Researcher: The target is the SPOR domain-containing protein from Longispora fulva: MTEIARFWNGRLDDAARAEVFIRRHPNGTFEVQATVAGKNRLVEHLTRQRAEALAAALTAGSGWRRVAPARLSR

The starting nanobody, numbered sequentially along its chain, is: QVQLVESGGGSVQAGGSLRLSCAASGNTDNIKYMGWFRQGPGKEREGVASILRVFGVTYYTDSVKGRFTISQDNAKNTIYLQMNSLKPEDTAMYFCAGDLSADSDGLLPSDYNYWGRGTQVTVSS

Modeller: All the structures and outcomes here are computed predictions, and no binding has been measured.

Researcher: I only have budget for variants that improve binding. Does Val57Arg with Tyr59Trp, Ser104Asp and Asp105Gly qualify?

Modeller: It doesn't; predicted binding drops sharply, and no reliable complex emerges. In the starting design, our template, CDR2's Val57 rests against target Leu58. Ser104 in CDR3 makes a backbone hydrogen bond to target Arg50, which Tyr59 and Asp105 only graze. A charged arginine may suit the leucine surface poorly, but any of the mutations could be responsible.

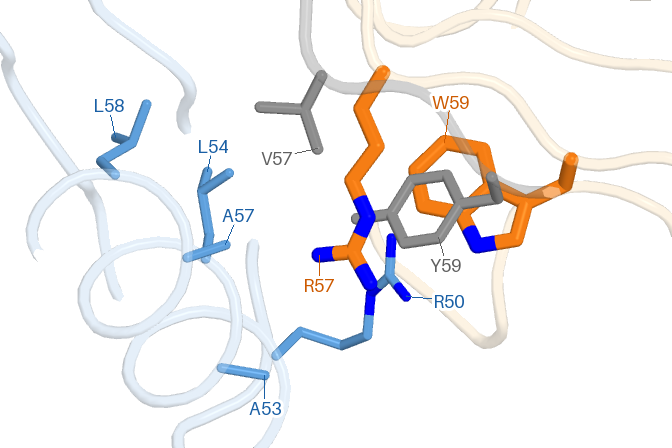
Val57Arg and Tyr59Trp near target Arg50, Leu54 and Leu58, with old side chains gray, new ones orange and target residues blue. In every panel, a dashed line is a polar contact in that particular model; a bond that most other predictions lack is treated as absent in the text.

Researcher: Does Leu52Met with Val54Trp, Phe55Arg and Tyr59Glu favour binding or disfavour it?

Modeller: It strongly disfavours it in the prediction, leaving no credible pose. The template's Leu52 contacts target Leu54, and its Val54 contacts target Arg41 and Val43. Phe55 lies between the target's strands (Val32, Ala34, Arg41, Leu42, Val43) and helix (Leu54, Leu58). Burying a charge in that largely hydrophobic patch is probably costly, though it isn't tested separately.

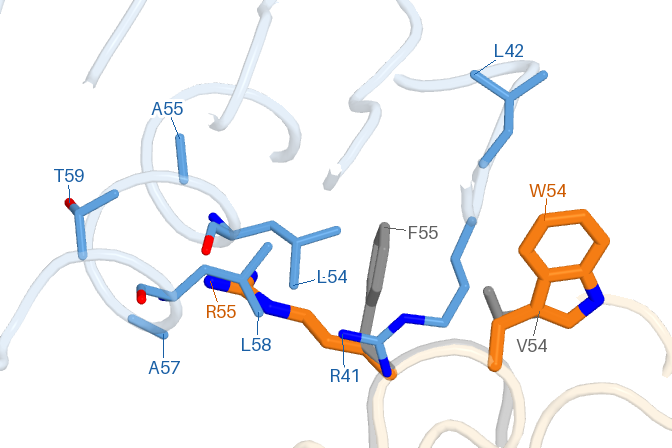
Phe55Arg and Val54Trp, overlaid on the template's pose, near target Arg41, Leu42, Leu54 and Leu58.

Researcher: True or false: relative to the template, Val57Leu would favour binding.

Modeller: False; predicted binding is about the same. The longer leucine keeps target Leu58 and also reaches target Ala57. Meanwhile, in CDR3, Ala102 gains a backbone hydrogen bond to target Arg50, but Asp103 loses a hydrogen bond to target Thr47 and its packing against Thr47 and Arg50. The gains and losses may cancel, and the template keeps valine.

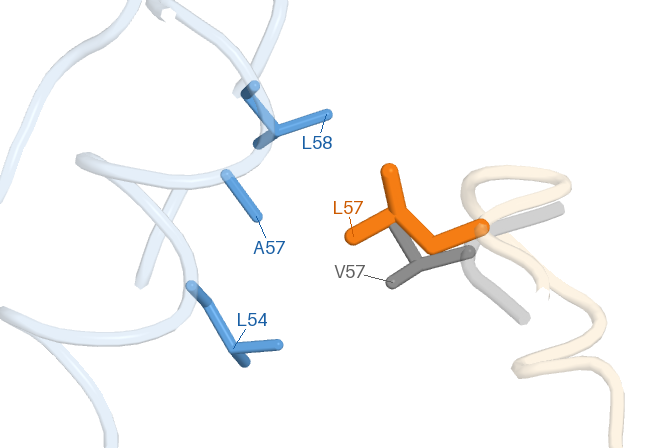
Val57Leu beside target Leu54, Ala57 and Leu58.

Researcher: Imagine a version that differs from the template only by Tyr59Glu. How would its affinity compare?

Modeller: Its predicted affinity is higher, so it becomes the template. Both tyrosine and glutamate at this CDR2 position merely brush target Arg50, so the contacts don't explain the gain. A negative charge near the arginine may help at a distance, but no salt bridge is evident.

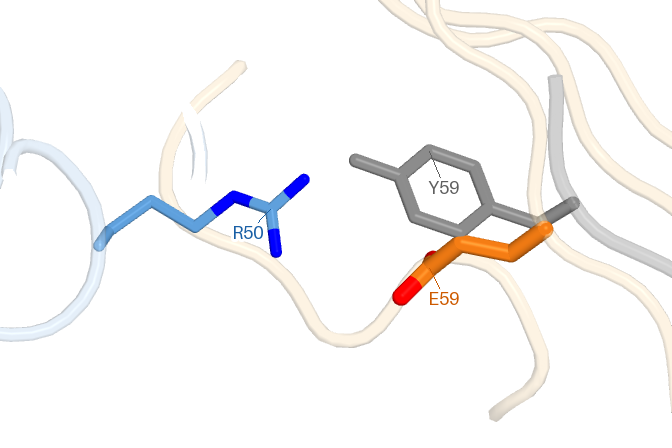
Tyr59Glu near target Arg50.

Researcher: I can only pay for improvements. Does Asp105Arg qualify?

Modeller: It doesn't; predicted binding goes down, and the template stands. Asp105 in CDR3 has no lasting target contact in this template, while the arginine just grazes target Arg50. Bringing like charges together might be unhelpful in this setting, but so faint a contact is weak evidence.

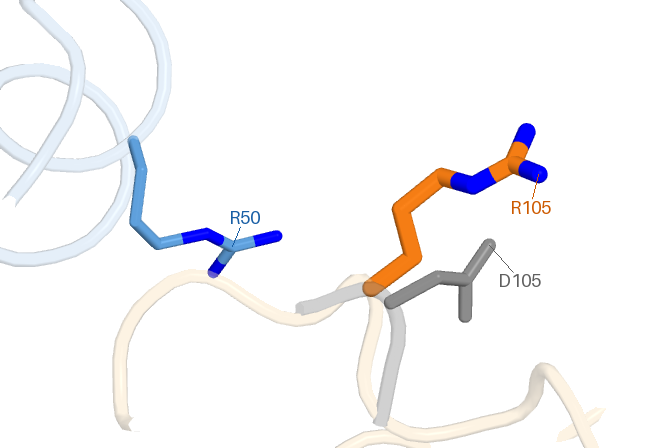
Asp105Arg near target Arg50.

Researcher: Does Asp103Glu favour binding or disfavour it?

Modeller: It heavily disfavours predicted binding, and the binder finds no dependable position. Asp103 sits against target Leu46, Thr47 and Arg50, hydrogen bonding to both the backbone and side chain of Thr47, a loop residue. Glutamate keeps the charge but is a methylene longer, which CDR3 may not accommodate as it sits in this template.

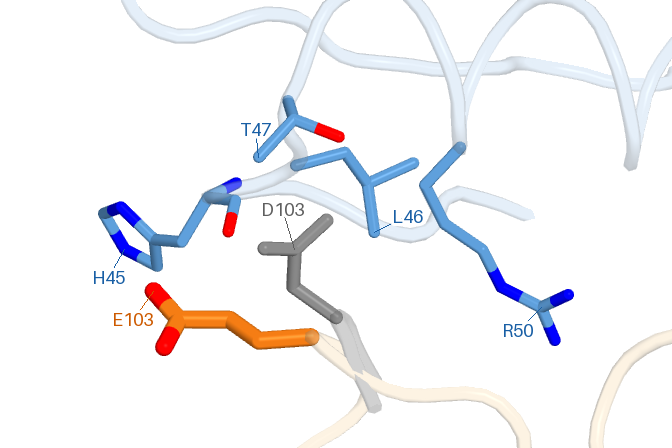
Asp103Glu beside target His45, Leu46, Thr47 and Arg50.

Researcher: True or false: Leu52Met on its own would favour binding.

Modeller: False; it is predicted to weaken binding greatly, with no convincing complex. The binder's Leu52 lies against Leu54 on the target helix. Methionine is also hydrophobic, but it is unbranched and more flexible, so I infer that shape matters here as well as hydrophobicity.

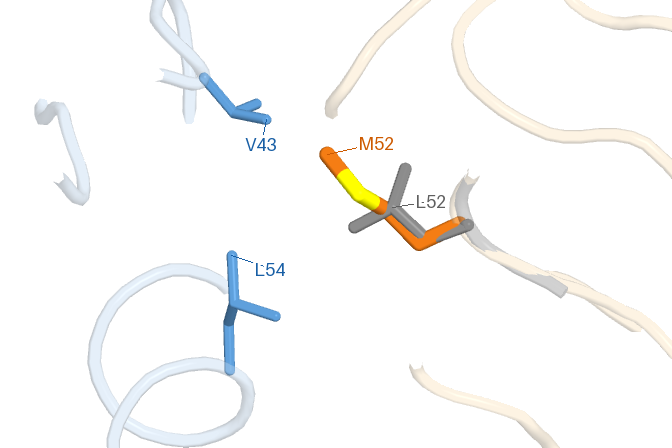
Leu52Met near target Val43 and Leu54.

Researcher: Imagine the template with Tyr33Gly, Val57Ile, Asp103Asn and Ser104Asn. How would its affinity compare?

Modeller: It is predicted to be far lower, and the pose becomes uncertain. In the template, CDR1's Tyr33 skims target Arg50 and Leu54, Val57 meets target Ala57 and Leu58, and Ser104 brushes Arg50. Asparagine at 103 removes the charge from the group that hydrogen bonds to target Thr47. That is a plausible cause, but the other mutations may contribute.

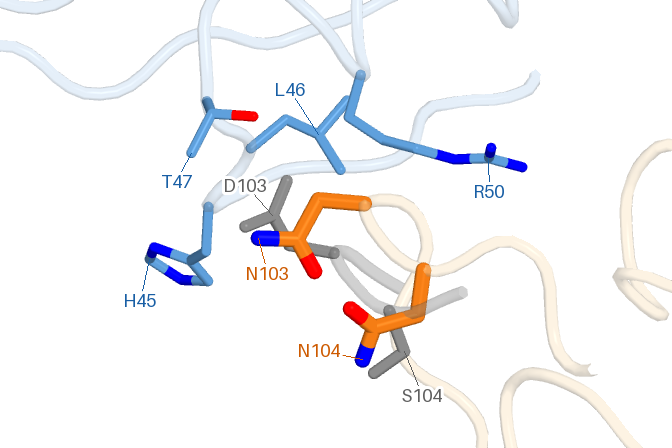
Asp103Asn and Ser104Asn, overlaid on the template's pose, near target Leu46, Thr47 and Arg50.

Researcher: With a budget only for better binders, does Asp99Leu qualify?

Modeller: It qualifies; predicted binding goes up, and this is the new template. Neither residue at this CDR3 position makes a persistent target contact, so the interface offers no direct explanation. Replacing a charge near the base of the loop with a hydrophobic group might change how the loop settles.

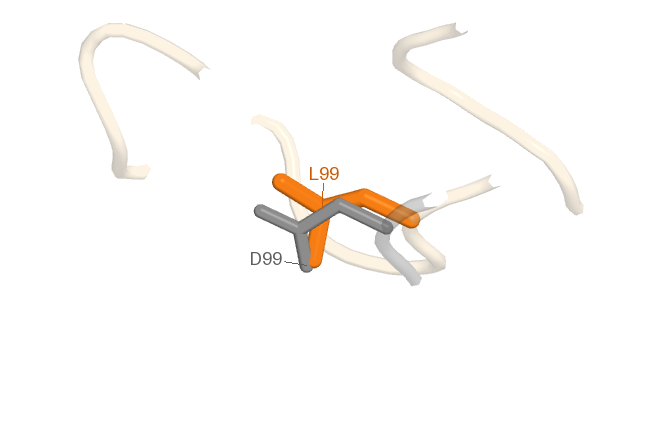
Asp99Leu, with no target residue close enough to be drawn.

Researcher: Does Tyr33Val with Val57Leu, Asp103Glu and Asp105Arg favour binding or disfavour it?

Modeller: It strongly favours predicted binding, and all four mutations enter the template. Glu103 keeps both kinds of hydrogen bond to target Thr47 and still lies against Thr47 and Arg50. It gives up target Leu46 and adds a backbone hydrogen bond to Arg50. Leu57 covers target Ala57 and Leu58, as valine did. Position 33 has no steady contact before or after, position 105 still only grazes Arg50, and Phe55 loses target Leu42.

Taken singly, Val57Leu is neutral, Asp105Arg is unfavourable and Asp103Glu is very unfavourable, but those predictions use templates without Leu99. The mutations' effects seem to depend on their neighbours, perhaps through the shape of CDR3, and none can take the credit alone.

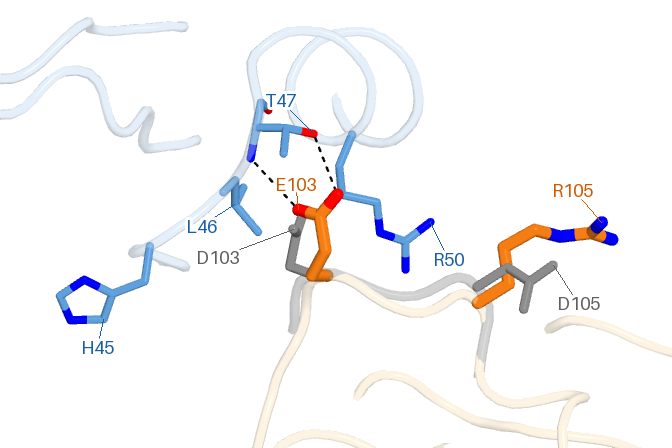
Asp103Glu and Asp105Arg near target His45, Leu46, Thr47 and Arg50.

Researcher: True or false: Leu52Phe with Val54Tyr, Leu57Ser and Glu103Gly would favour binding.

Modeller: False; predicted binding is much weaker, with no trustworthy pose. The template's Val54 makes a backbone hydrogen bond to target Arg41 and nestles against Arg41 and Val43. Aromatic rings at 52 and 54 may crowd their sites, serine gives up leucine's hydrophobic cover of the helix, and glycine removes the carboxylate facing target Thr47. Their effects can't be separated.

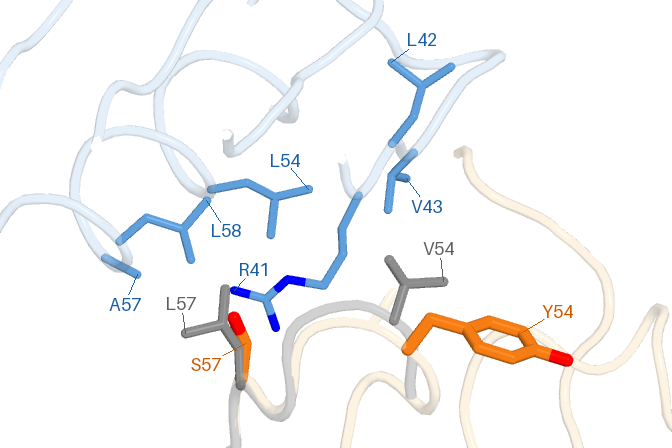
Val54Tyr and Leu57Ser, overlaid on the template's pose, near target Arg41, Val43, Ala57 and Leu58.

Researcher: Imagine a version that differs only by Phe55Gly. How would its affinity compare?

Modeller: Predicted affinity is far lower, and no clear binding mode remains. The binder's Phe55 now contacts target Val32, Ala34, Arg41, Val43 and Leu58, linking the strands to the helix. Glycine leaves that space empty and loosens the backbone. This single change suggests that the ring is an anchor.

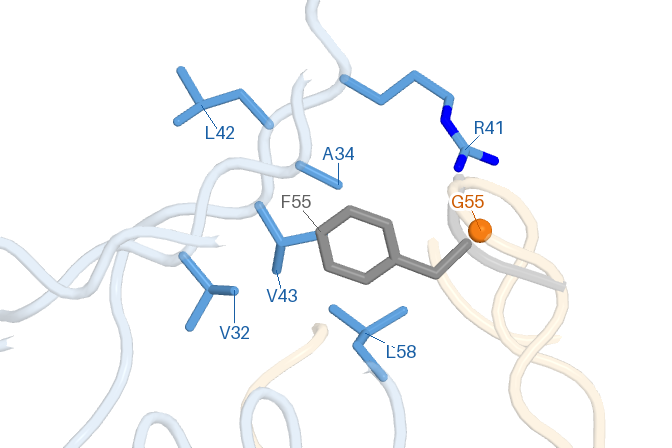
Phe55Gly, overlaid on the template's pose, among target Val32, Ala34, Arg41, Val43 and Leu58.

Researcher: My budget covers only gains in binding. Does Phe55Arg with Leu57Ala, Ala102Arg and Ser104Arg qualify?

Modeller: It doesn't; predicted binding falls steeply, and the complex is poorly defined. The variant puts a charge in place of the Phe55 ring and trims Leu57 back from the target helix. The template's Ala102 and Ser104 both make backbone hydrogen bonds to target Arg50, so arginines there could bring bulk and repulsion. Each is a possible contributor.

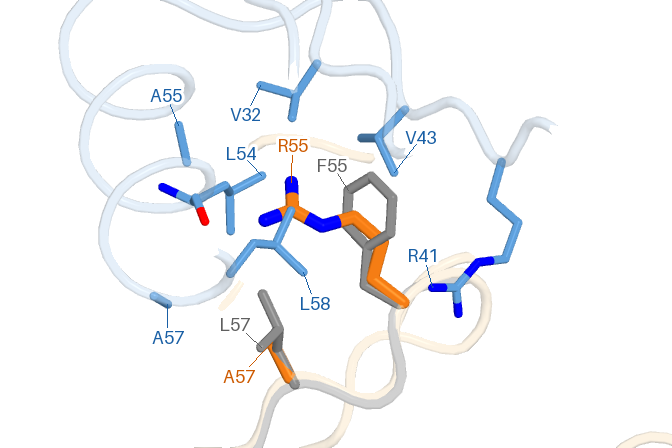
Phe55Arg and Leu57Ala, overlaid on the template's pose, near target Val32, Arg41, Val43 and Leu58.

Researcher: Does Leu52Val with Val54Thr, Phe55Gly and Ser104Ala favour binding or disfavour it?

Modeller: The prediction strongly disfavours it and gives no reliable pose. Valine shortens the reach toward target Leu54, threonine puts a hydroxyl beside target Val43, and alanine removes the serine's hydroxyl. Phe55Gly is already very damaging alone, so this says little about its companions.

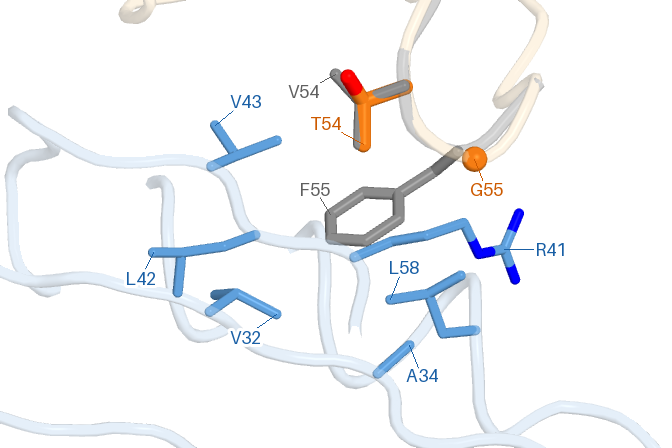
Phe55Gly and Val54Thr, overlaid on the template's pose, near target Val32, Ala34, Arg41, Val43 and Leu58.

Researcher: True or false: Leu52Phe with Val54Tyr, Glu103Gly and Arg105Leu would favour binding.

Modeller: False; modelled binding is far weaker, without a credible complex. Arg105 has only a glancing contact with target Arg50 to lose. The other mutations repeat an earlier set, this time with Leu57 intact, so keeping that leucine isn't enough. Crowding in CDR2 and losing Glu103's side-chain hold on target Thr47 both remain possible causes.

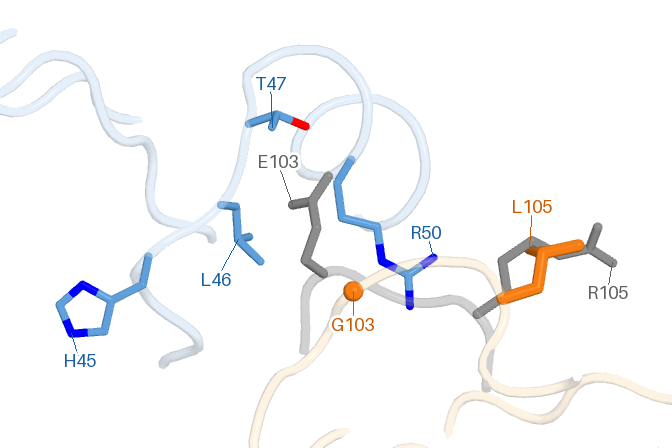
Glu103Gly and Arg105Leu near target Leu46, Thr47 and Arg50.

Researcher: Imagine the template with only Ser104Ile. How would its affinity compare?

Modeller: It is predicted to be much lower. The binder still finds a pose, but the backbone hydrogen bond from position 104 to target Arg50 gives way to a marginal contact. Isoleucine has the same backbone groups as serine, so its bulky, branched side chain probably shifts the loop out of position.

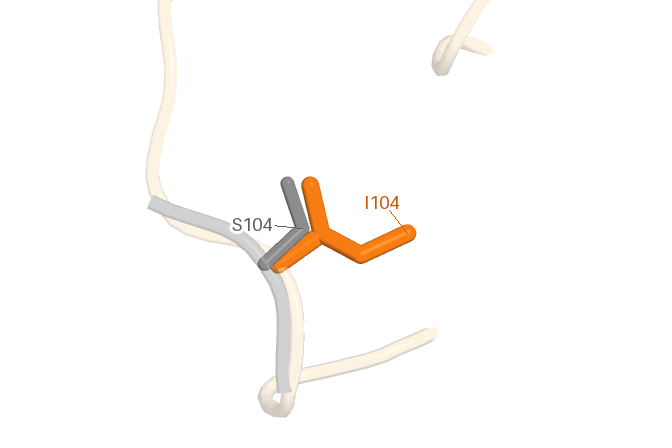
Ser104Ile, with no target residue close enough to be drawn.

Researcher: I'm funding only improved binding. Does Val54Trp with Ala102Val, Glu103Asn and Arg105Ile qualify?

Modeller: It doesn't; predicted binding is far worse, and no pose is dependable. Tryptophan may be too large for the binder's Val54 site against target Arg41 and Val43. In CDR3, asparagine shortens and neutralises the side chain reaching target Thr47, while branched residues at 102 and 105 could distort the loop beside Arg50. No one mutation is isolated.

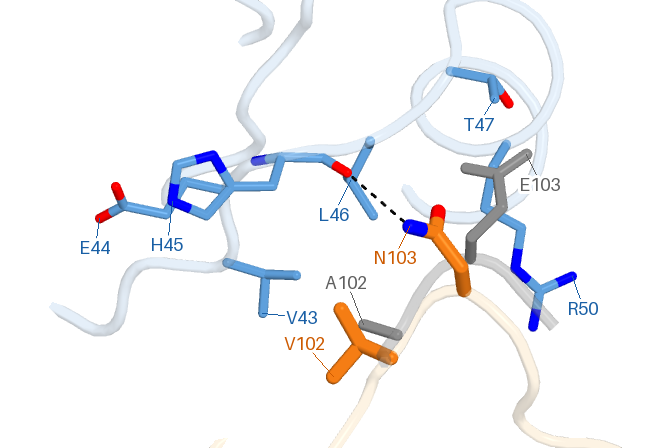
Glu103Asn and Ala102Val near target His45, Leu46, Thr47 and Arg50.

Researcher: Does Phe55Ala favour binding or disfavour it?

Modeller: It greatly disfavours predicted binding, again leaving the pose unresolved. A methyl group can't span the space from target Val32, Ala34 and Val43 across to Leu58. Alanine lacks glycine's unusual flexibility yet also fares badly, which points to the missing ring as the cause.

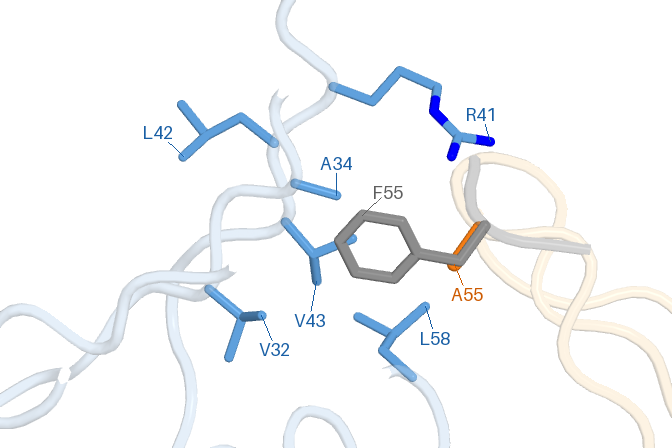
Phe55Ala, overlaid on the template's pose, among target Val32, Ala34, Arg41, Val43 and Leu58.

Researcher: True or false: Lys32Ile with Val54Tyr, Ser104Pro and Arg105Ala would favour binding.

Modeller: False; predicted binding is much poorer, with no convincing complex. The binder's Lys32, in CDR1, has no steady target contact, and Arg105 has little. Tyrosine may crowd target Arg41 and Val43, while proline constrains the backbone that hydrogen bonds to target Arg50. I suspect those two, but can't apportion the loss.

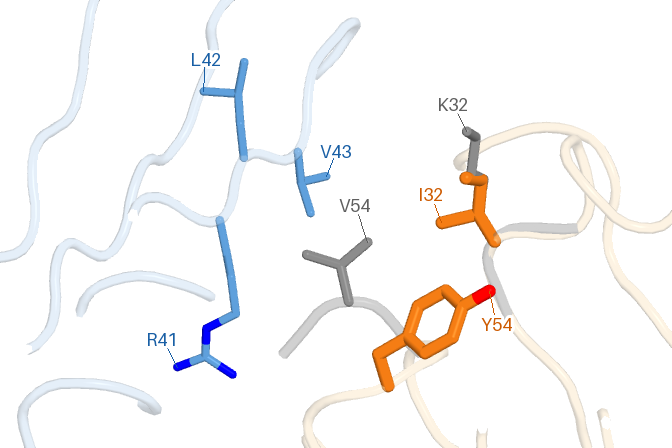
Val54Tyr and Lys32Ile, overlaid on the template's pose, with target Arg41, Leu42 and Val43.

Researcher: Which design comes out best overall?

Modeller: It is the template carrying Tyr33Val, Val57Leu, Tyr59Glu, Asp99Leu, Asp103Glu and Asp105Arg. It is predicted to bind far better than the start, with a well-defined interface. Its sequence is: QVQLVESGGGSVQAGGSLRLSCAASGNTDNIKVMGWFRQGPGKEREGVASILRVFGLTEYTDSVKGRFTISQDNAKNTIYLQMNSLKPEDTAMYFCAGLLSAESRGLLPSDYNYWGRGTQVTVSS

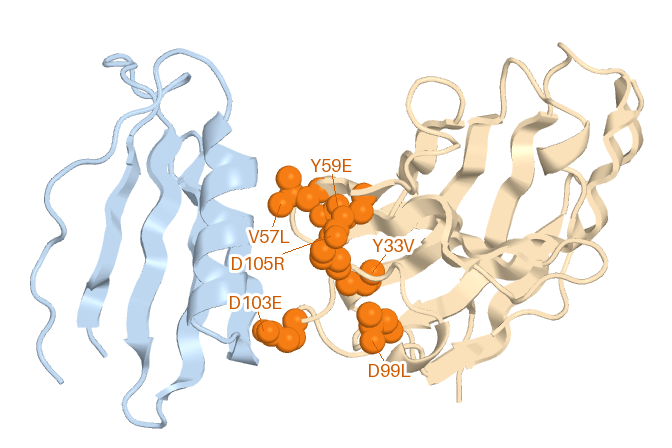
The whole final complex, with the target pale blue, the binder pale orange and side chains that differ from the start as orange spheres.

Researcher: What does this target want from a binder?

Modeller: The predictions favour a hydrophobic CDR2 paired with a hydrogen-bonding CDR3. In CDR2, they favour Phe55 filling the space between the target's strands and helix, and Leu52 against target Leu54. Valine or leucine at 57 suits target Ala57 and Leu58. A compact Val54 fits against target Arg41 and Val43, though its replacements appear only in combinations.

In CDR3, they favour an acidic residue at 103 to hydrogen bond with target Thr47, with the better length depending on the surrounding sequence. Small residues at 102 and 104 seem to let the backbone reach target Arg50. Glu59 and Leu99 also help, despite little or no direct contact.

The predictions argue against shrinking Phe55, putting methionine at 52 or placing a bulky, branched residue at 104. Less certainly, they discourage charges in the hydrophobic patch, aromatic rings at 54 and losing the acid at 103.